Engineer: The surface this minibinder covers is mostly beta strand, with some neighboring loops and a bit of helix. It belongs to TnpB, a bacterial accessory protein of the IS66 insertion sequence family.

The target sequence is MIKLKDVKTVYFATGYTDLRKSIDGLSLIVKKQFDLDPFSNNLFVFCNKSRQILKILHWDYNGFWIYKKRLESGKFNYLKVNRRLQVHL

The 88-residue starting binder is GYEVDLLFEDDDVHVYISYEFDEDAKYVGDIGKPRVSVYNEETDEFEEVDPSKVTRTVDSDGTIHYKLYYDDGSLIWEQDLFIVILPQ

Here is the predicted structure of the unmutated complex.
């Protein structure tokens, strides 16, 4: 469970992310592609090309967490015009 | 534009916050006041607080500060939050 009170910023990555990547791969995207510190107490939100999987990368004081949701039907309205995206933290 | 809803829950508080972004993924503003429900030990249920009681301030850097207090002045909930849409 994410303690939102301790989180500084929630970042939403635009575009597609290959979510076959896990902690090391996603943290590398944060550092290399976005020039941000993955070891900060922030949330980084990613969605795959099919928009069926959403992952959130989170560093807390001693480790990384990945929170994953896979839709068994339908697709996330991930950053789509005139659509609503709901993220449960 | 499009909307992003953040829902989070802990043992004491359930919070629902909505944000709106324009078509270029630039932040426009939050939609309405946050909806906050607080656990009531006497009824064993979460009860929604009047949204008008939630105070909201925004720093010059864009960080949003939410606060909610009981009638006696003690703190129910607070949250500092900054939302960023990262460009490709």
């Amino acid at each position: 469970m994410i303690k939102l009170k301790d989180v500084k910023t929630v970042y939403f990555a635009t575009g597609y992310t290959d979510l076959r990547k896990s902690i090391d791969g996603l943290s590398l995207i944060v550092k290399k592609q976005f020039d941000l510190d993955p070891f900060s107490n922030n949330l980084f939100v990613f969605c795959n090309k099919s928009r069926q999987i959403l992952k959130i990368l989170h560093w807390d004081y001693n480790g990384f967490w990945i929170y994953k949701k896979r839709l068994e039907s339908g697709k996330f309205n991930y950053l789509k015009v005139n659509r609503r995206l709901q993220v449960h933290l | 534009g499009y909307e992003v809803d953040l829902l989070f829950e802990d043992d004491d508080v359930h919070v629902y916050i909505s944000y709106e972004f324009d078509e270029d993924a630039k932040y426009v503003g939050d939609i309405g006041k946050p909806r906050v429900s607080v656990y009531n030990e006497e009824t064993d249920e979460f009860e929604e607080v009047d949204p008008s009681k939630v105070t909201r301030t925004v720093d010059s850097d864009g960080t949003i500060h939410y606060k909610l207090y009981y009638d006696d002045g003690s703190l129910i909930w607070e949250q500092d939050l900054f939302i960023v849409i990262l460009p490709q």

How do they meet?

Analyst: Binder strand 1 pairs through backbone hydrogen bonds with target residues R83 to L89, and binder strand 8 pairs with the target strand around V10 and F12. All structures and outcomes here are model predictions, untested by experiment.

Engineer: The first variant has G1Y and L86Y. Binder G1 hydrogen-bonds to target N82, while binder L86 rests against target Y11, F34 and L36. Where does it land relative to the start?

Analyst: Below it in predicted binding, with no reliable bound structure. Tyrosine may be too bulky at either site, but the two effects can't be separated.

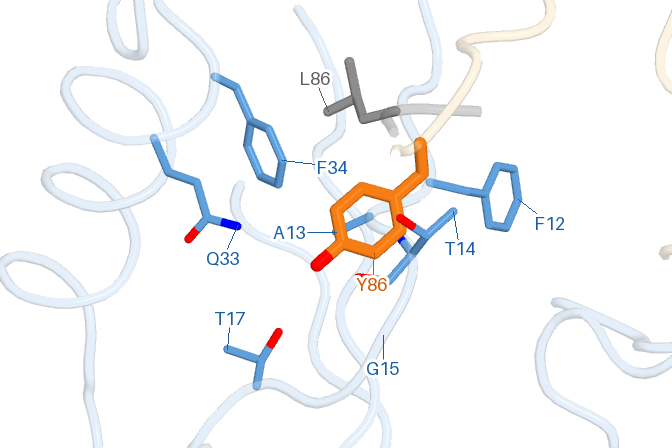
L86Y overlaid on the starting pose near target F12, T14 and F34, with the old side chain gray, the new one orange and target residues blue. Throughout, dashed lines are the polar contacts of just the one model drawn; the text counts only contacts that most of the models share.

Engineer: Binder E3 forms a salt bridge with target R84, and binder E78 grazes target K5. Would E3N with E78L lose grip?

Analyst: Yes, the modelled grip loosens sharply. The new contacts are uncertain, but neutral asparagine cannot keep a salt bridge. That is a plausible cause, though E78L may contribute.

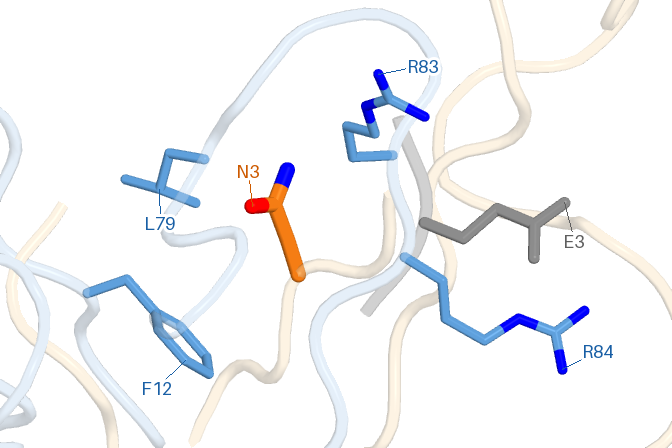
E3N overlaid on the starting pose near target R83 and R84.

Engineer: Binder D80 only brushes target V7. How should D80N rank?

Analyst: About level with the start in predicted binding, so it isn't kept. Asparagine lightly touches target V7 and K8, and the charge at this peripheral site seems to matter little.

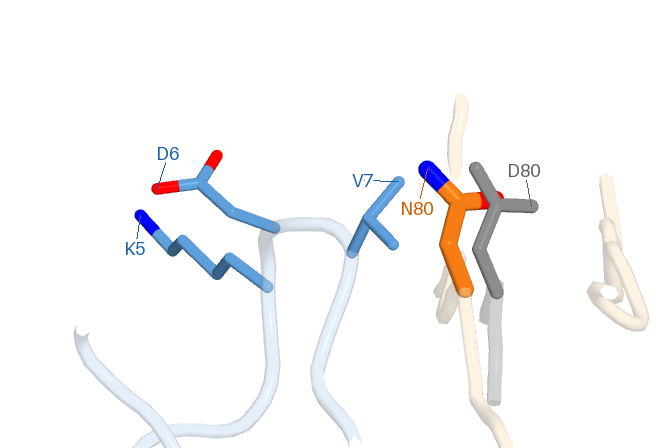
D80N beside target K5, D6 and V7.

Engineer: Binder Y2 lies against target L79, K80 and V81. Which direction does binding move with Y2S?

Analyst: Downward, in the prediction. No dependable pose emerges, but serine is probably too small to cover that target loop as the ring does.

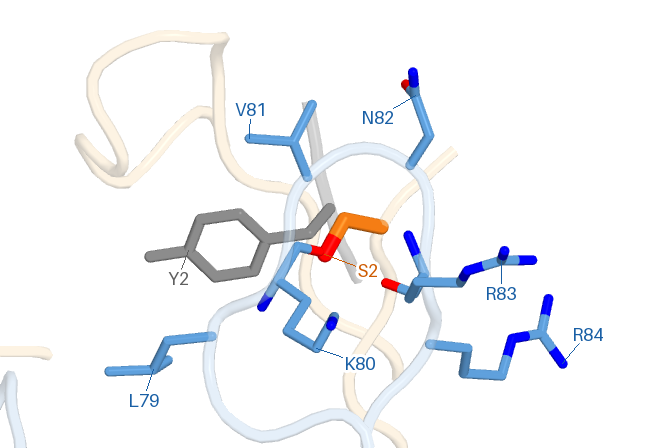
Y2S overlaid on the starting pose near target L79, K80 and V81.

Engineer: Y2Q replaces that same ring, and D80E lengthens the binder side chain near target V7. Where does the pair land?

Analyst: Below the start, as computed, with its placement unresolved. Both serine and glutamine lack an aromatic face, which may be what the loop needs, although D80E isn't tested alone.

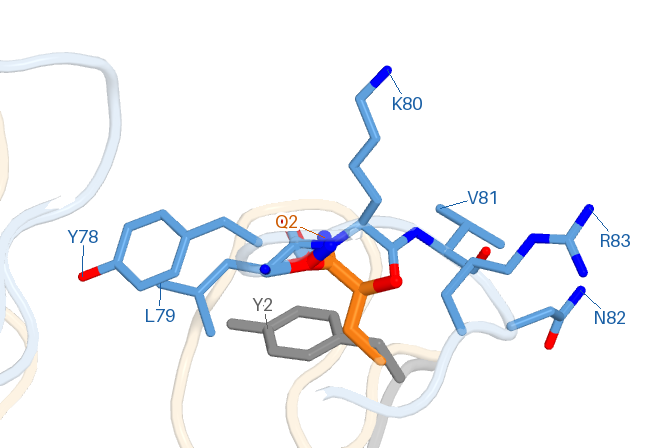
Y2Q beside target L79, K80 and V81.

Engineer: Binder F8 contacts target L4 and L89, and binder E23 contacts target V81. Would F8Y with E23K lose grip?

Analyst: Yes, its grip is expected to loosen, and its pose is unclear. A hydroxyl may sit poorly between two leucines, or the charge reversal may be unwelcome near the target's basic residues.

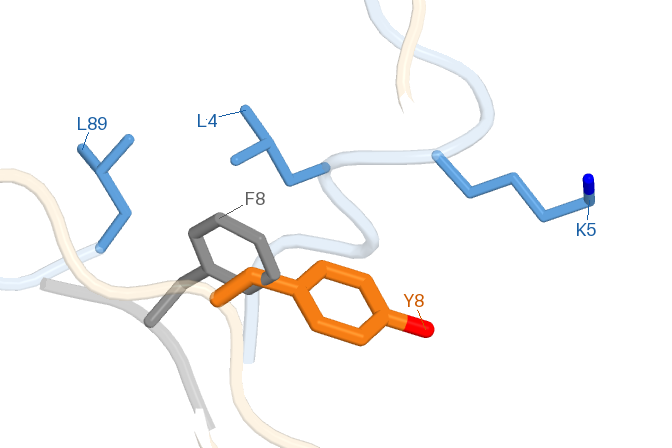
F8Y overlaid on the starting pose near target L4, K5 and L89.

Engineer: Binder D5 makes a salt bridge to target R84 and touches target Q86, while binder E78 skims target K5. How should D5Y with E78W rank?

Analyst: Below the start in predicted binding. There is no trustworthy structure to inspect, but both replacements remove an acid near a basic target residue, and losing the salt bridge could be costly.

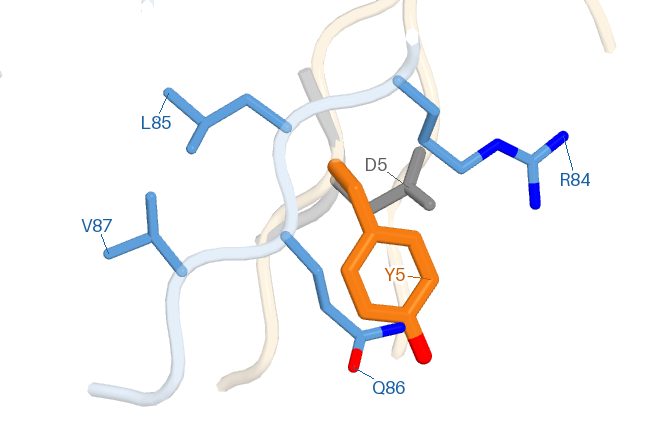
D5Y overlaid on the starting pose near target R84 and Q86.

Engineer: Binder I85 sits against target F12 and L79, and binder Q88 touches and hydrogen-bonds to target T14. Which way does binding move with I85M and Q88Y?

Analyst: Predicted binding stays about flat, so neither is kept. Flexible methionine retains isoleucine's partners. The tyrosine reaches target A13, G15, Q33 and F34 and hydrogen-bonds to target T17, yet the wider contact brings the pair no evident advantage.

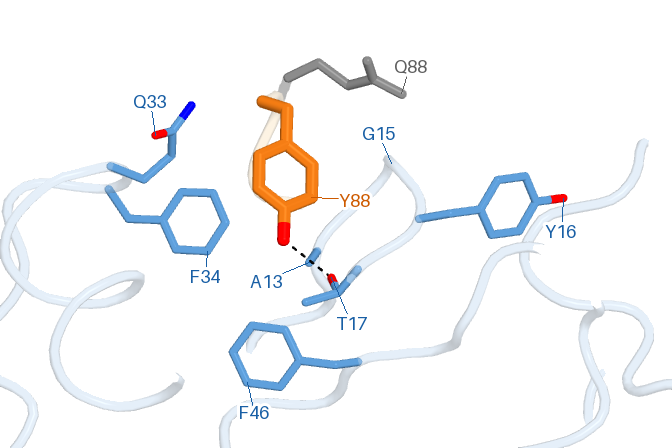
Q88Y beside target A13, G15, T17, Q33 and F34.

Engineer: Binder H14 has no lasting target contact, while binder Q79 hydrogen-bonds to the backbone of target L4 and K5. Where does H14S with Q79N land?

Analyst: Below the start, by prediction, and without a settled pose. Asparagine is one carbon shorter than glutamine and may not reach that backbone, though H14S could also affect the binder's own sheet.

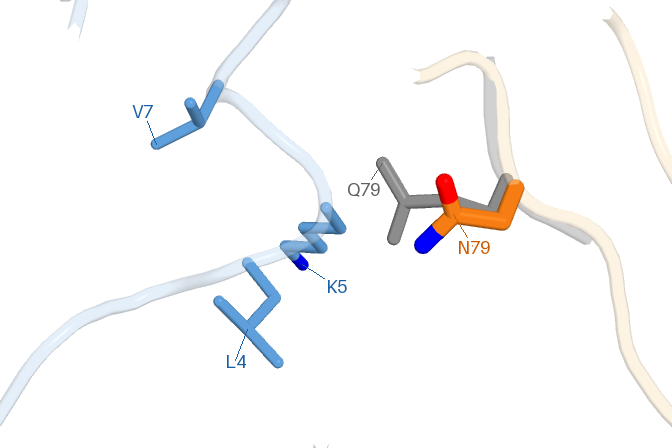
Q79N beside target L4, K5 and V7.

Engineer: Binder V4 touches target F12, and binder Y2 covers the target loop at L79 to V81. Would Y2S with V4A lose grip?

Analyst: Yes, the computed grip weakens, and the contacts can't be assigned. Both replacements shrink the packing surface, but Y2S already ranks lower alone, so alanine's share is unknown.

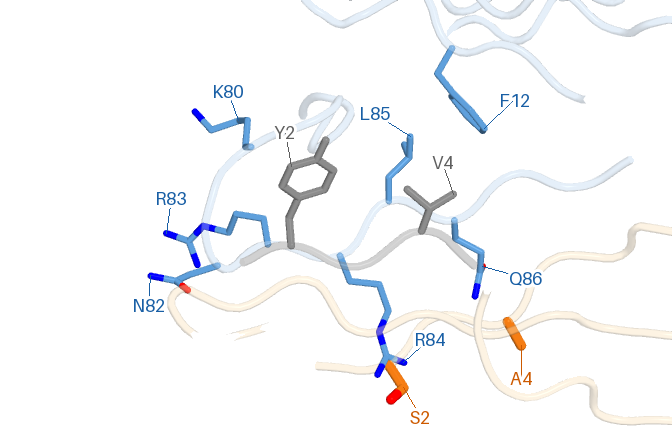
Y2S and V4A overlaid on the starting pose near target F12, K80 and L85.

Engineer: Binder E9 just reaches target M1 and L89, and binder I85 meets target F12 and L79. How should E9N with I85Y rank?

Analyst: Far below the start in predicted binding, with no reliable geometry. A rigid, polar-tipped ring may crowd a site that appears to accept isoleucine or methionine. E9N remains a possible contributor.

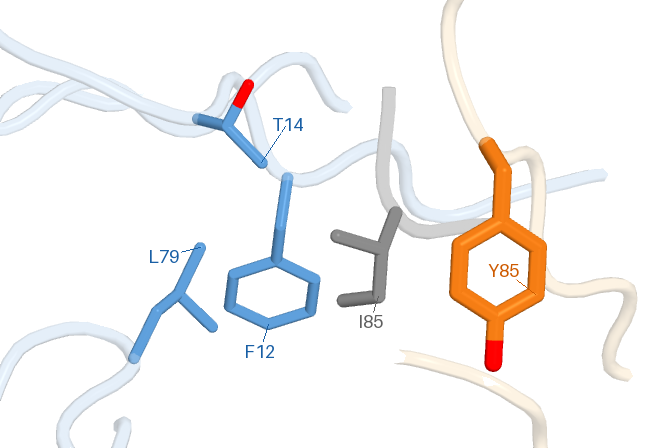
I85Y overlaid on the starting pose near target F12, T14 and L79.

Engineer: Binder F82 leans on target T9 and pairs its backbone with target V10. Which direction does binding move with F82I?

Analyst: Upward by a large predicted margin, making this the best design so far. Isoleucine touches target K8 and T9, and its backbone bonds to both target K8 and V10. Binder I83 also gains contact with target V10, though binder Y16 loses a hydrogen bond to target R84. Removing the ring may let the strands pair more closely.

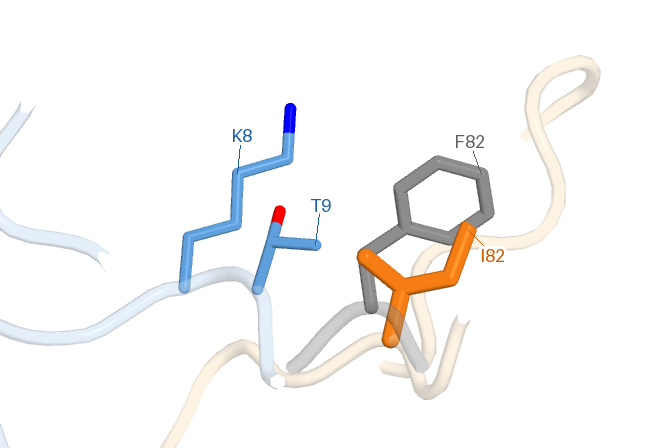
F82I beside target K8 and T9.

Engineer: With I82 carried forward, take L7V. Binder L7 lies against target Q86 and H88 and has backbone bonds to target V87 and L89. Where does the variant land?

Analyst: Below the best design so far, as modelled. Valine keeps all those partners, so the contacts don't explain the drop.

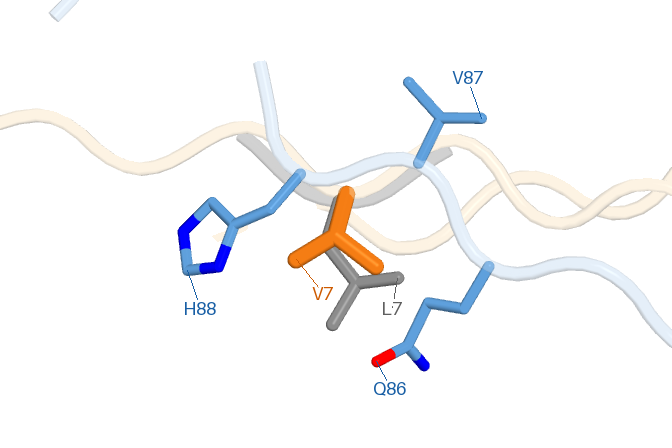
L7V beside target Q86, V87 and H88.

Engineer: Binder D80 now grazes target V7 and K8, and binder I82 rests on target K8 and T9. Would D80N with I82K lose grip?

Analyst: No, its predicted grip tightens, and both replacements carry forward. Asparagine stays peripheral, while lysine keeps the backbone bonds and the contact with target T9. A few contacts disappear, leaving the gain without a clear structural explanation. The earlier neutral result for D80N hints at lysine, but that was in a different background.

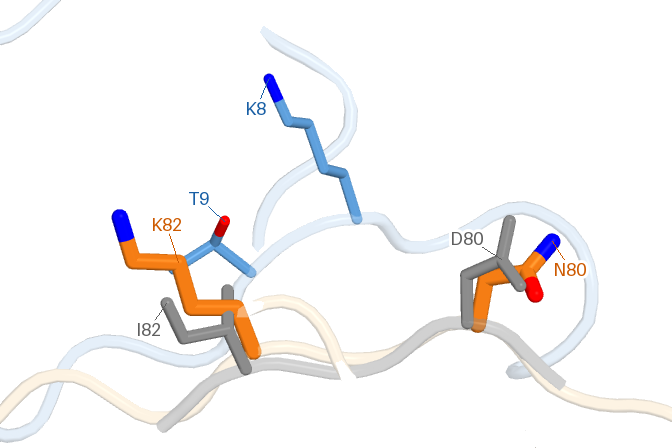
I82K and D80N near target K8 and T9.

Engineer: Binder L81 makes only glancing contact with target L4, V7, K8 and V10, and binder K82 touches target T9. How should L81W with K82A rank?

Analyst: Above the best design so far in predicted binding, so it takes over. Tryptophan settles against target L4, V7, V10 and L89, apparently filling a hydrophobic patch. Alanine gives up the packing on target T9 but keeps the backbone bonds. This variant alone can't divide the credit.

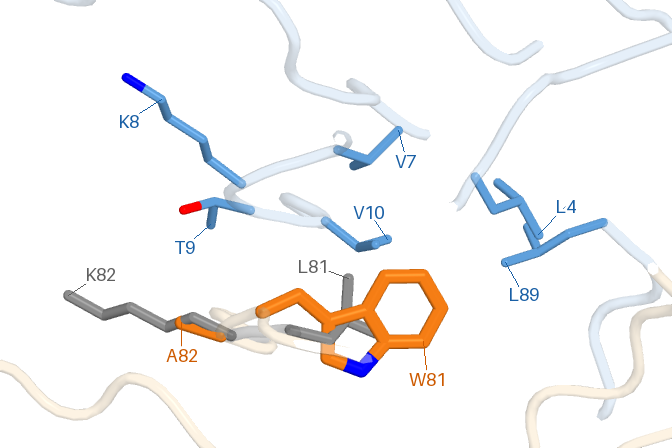
L81W and K82A beside target L4, V7, T9, V10 and L89.

Engineer: In that design, binder L6 contacts target L89, and binder H14 still has no steady target partner. Which way does binding move with L6A and H14K?

Analyst: Steeply downward, in the prediction. Alanine only brushes target V87, the pose shifts, and binder Y2 loses target K80 and V81. Leucine may be a hydrophobic support for strand 1, though the lysine, which finds no steady target contact, could act indirectly.

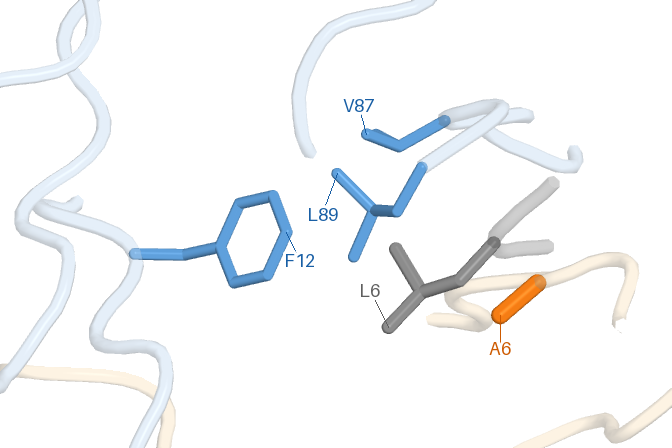
L6A beside target F12, V87 and L89.

Engineer: W81L alone restores leucine where binder W81 meets target L4, V7, V10 and L89. Where does it land?

Analyst: Below the best design so far in computed binding. Leucine contacts target L4 and V7 but no longer packs against target V10 or L89. This isolates the position and suggests that the larger ring helps by spanning the whole patch.

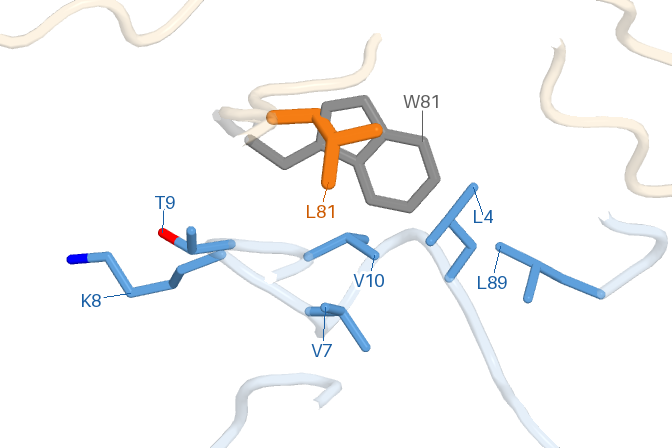
W81L beside target L4, V7, V10 and L89.

Engineer: Binder V4 rests on target F12, and binder Q79 hydrogen-bonds to the backbone of target L4. Would V4I with Q79N lose grip?

Analyst: Yes, the predicted grip loosens greatly. Isoleucine still touches target F12, but asparagine has no lasting target contact. Both variants containing Q79N rank lower, which points toward glutamine's reach, although neither isolates it.

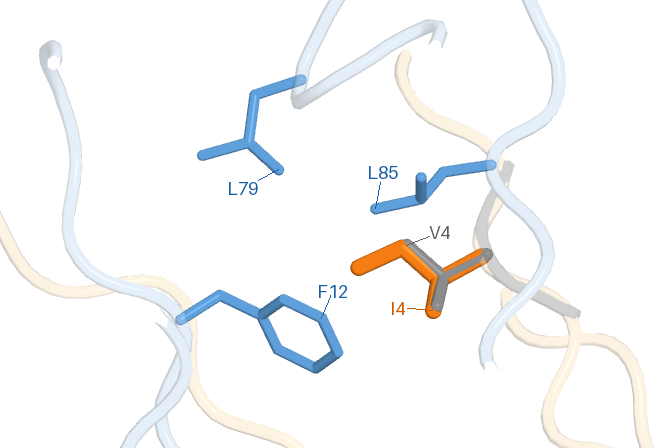
V4I beside target F12, L79 and L85.

Engineer: Which design is best overall?

Analyst: The one carrying D80N, L81W and F82A relative to the start. It is predicted to bind far better than the start, with a confidently modelled interface.

Its sequence is GYEVDLLFEDDDVHVYISYEFDEDAKYVGDIGKPRVSVYNEETDEFEEVDPSKVTRTVDSDGTIHYKLYYDDGSLIWEQNWAIVILPQ

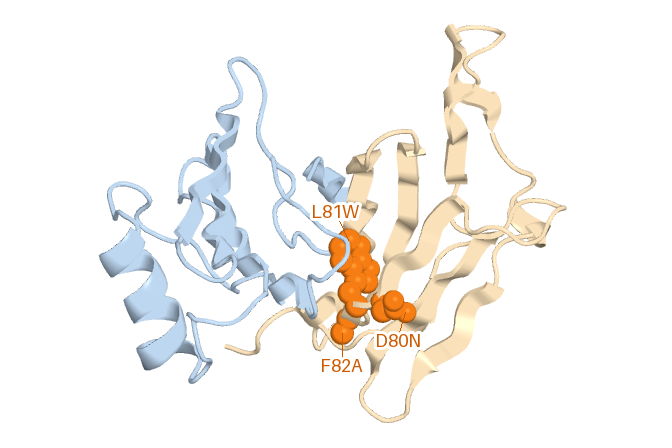
The whole final complex, with the target pale blue, the binder pale orange and the side chains changed by D80N, L81W and F82A as orange spheres.

Engineer: What does this target want from a binder?

Analyst: The predictions favor two binder strands paired with the target's backbone and supported by hydrophobic side chains. On strand 8, they favor tryptophan at 81 to span target L4, V7, V10 and L89. Binder position 82 seems to contribute mainly backbone bonds, since isoleucine, lysine and alanine all appear in designs ranked above the phenylalanine start. Binder positions 83 to 86 stay hydrophobic, facing target Y11, F12, F34 and L79.

On strand 1, they favor tyrosine at 2 over serine, and leucine at 7 over valine. Paired replacements suggest, less firmly, keeping binder acids at 3 and 5 for target R84, hydrophobic V4, L6 and F8 on the binder, and glutamine at binder position 79 to reach the target backbone. They argue against shortening those side chains, removing those acids, or placing tyrosine at binder positions 8, 85 or 86.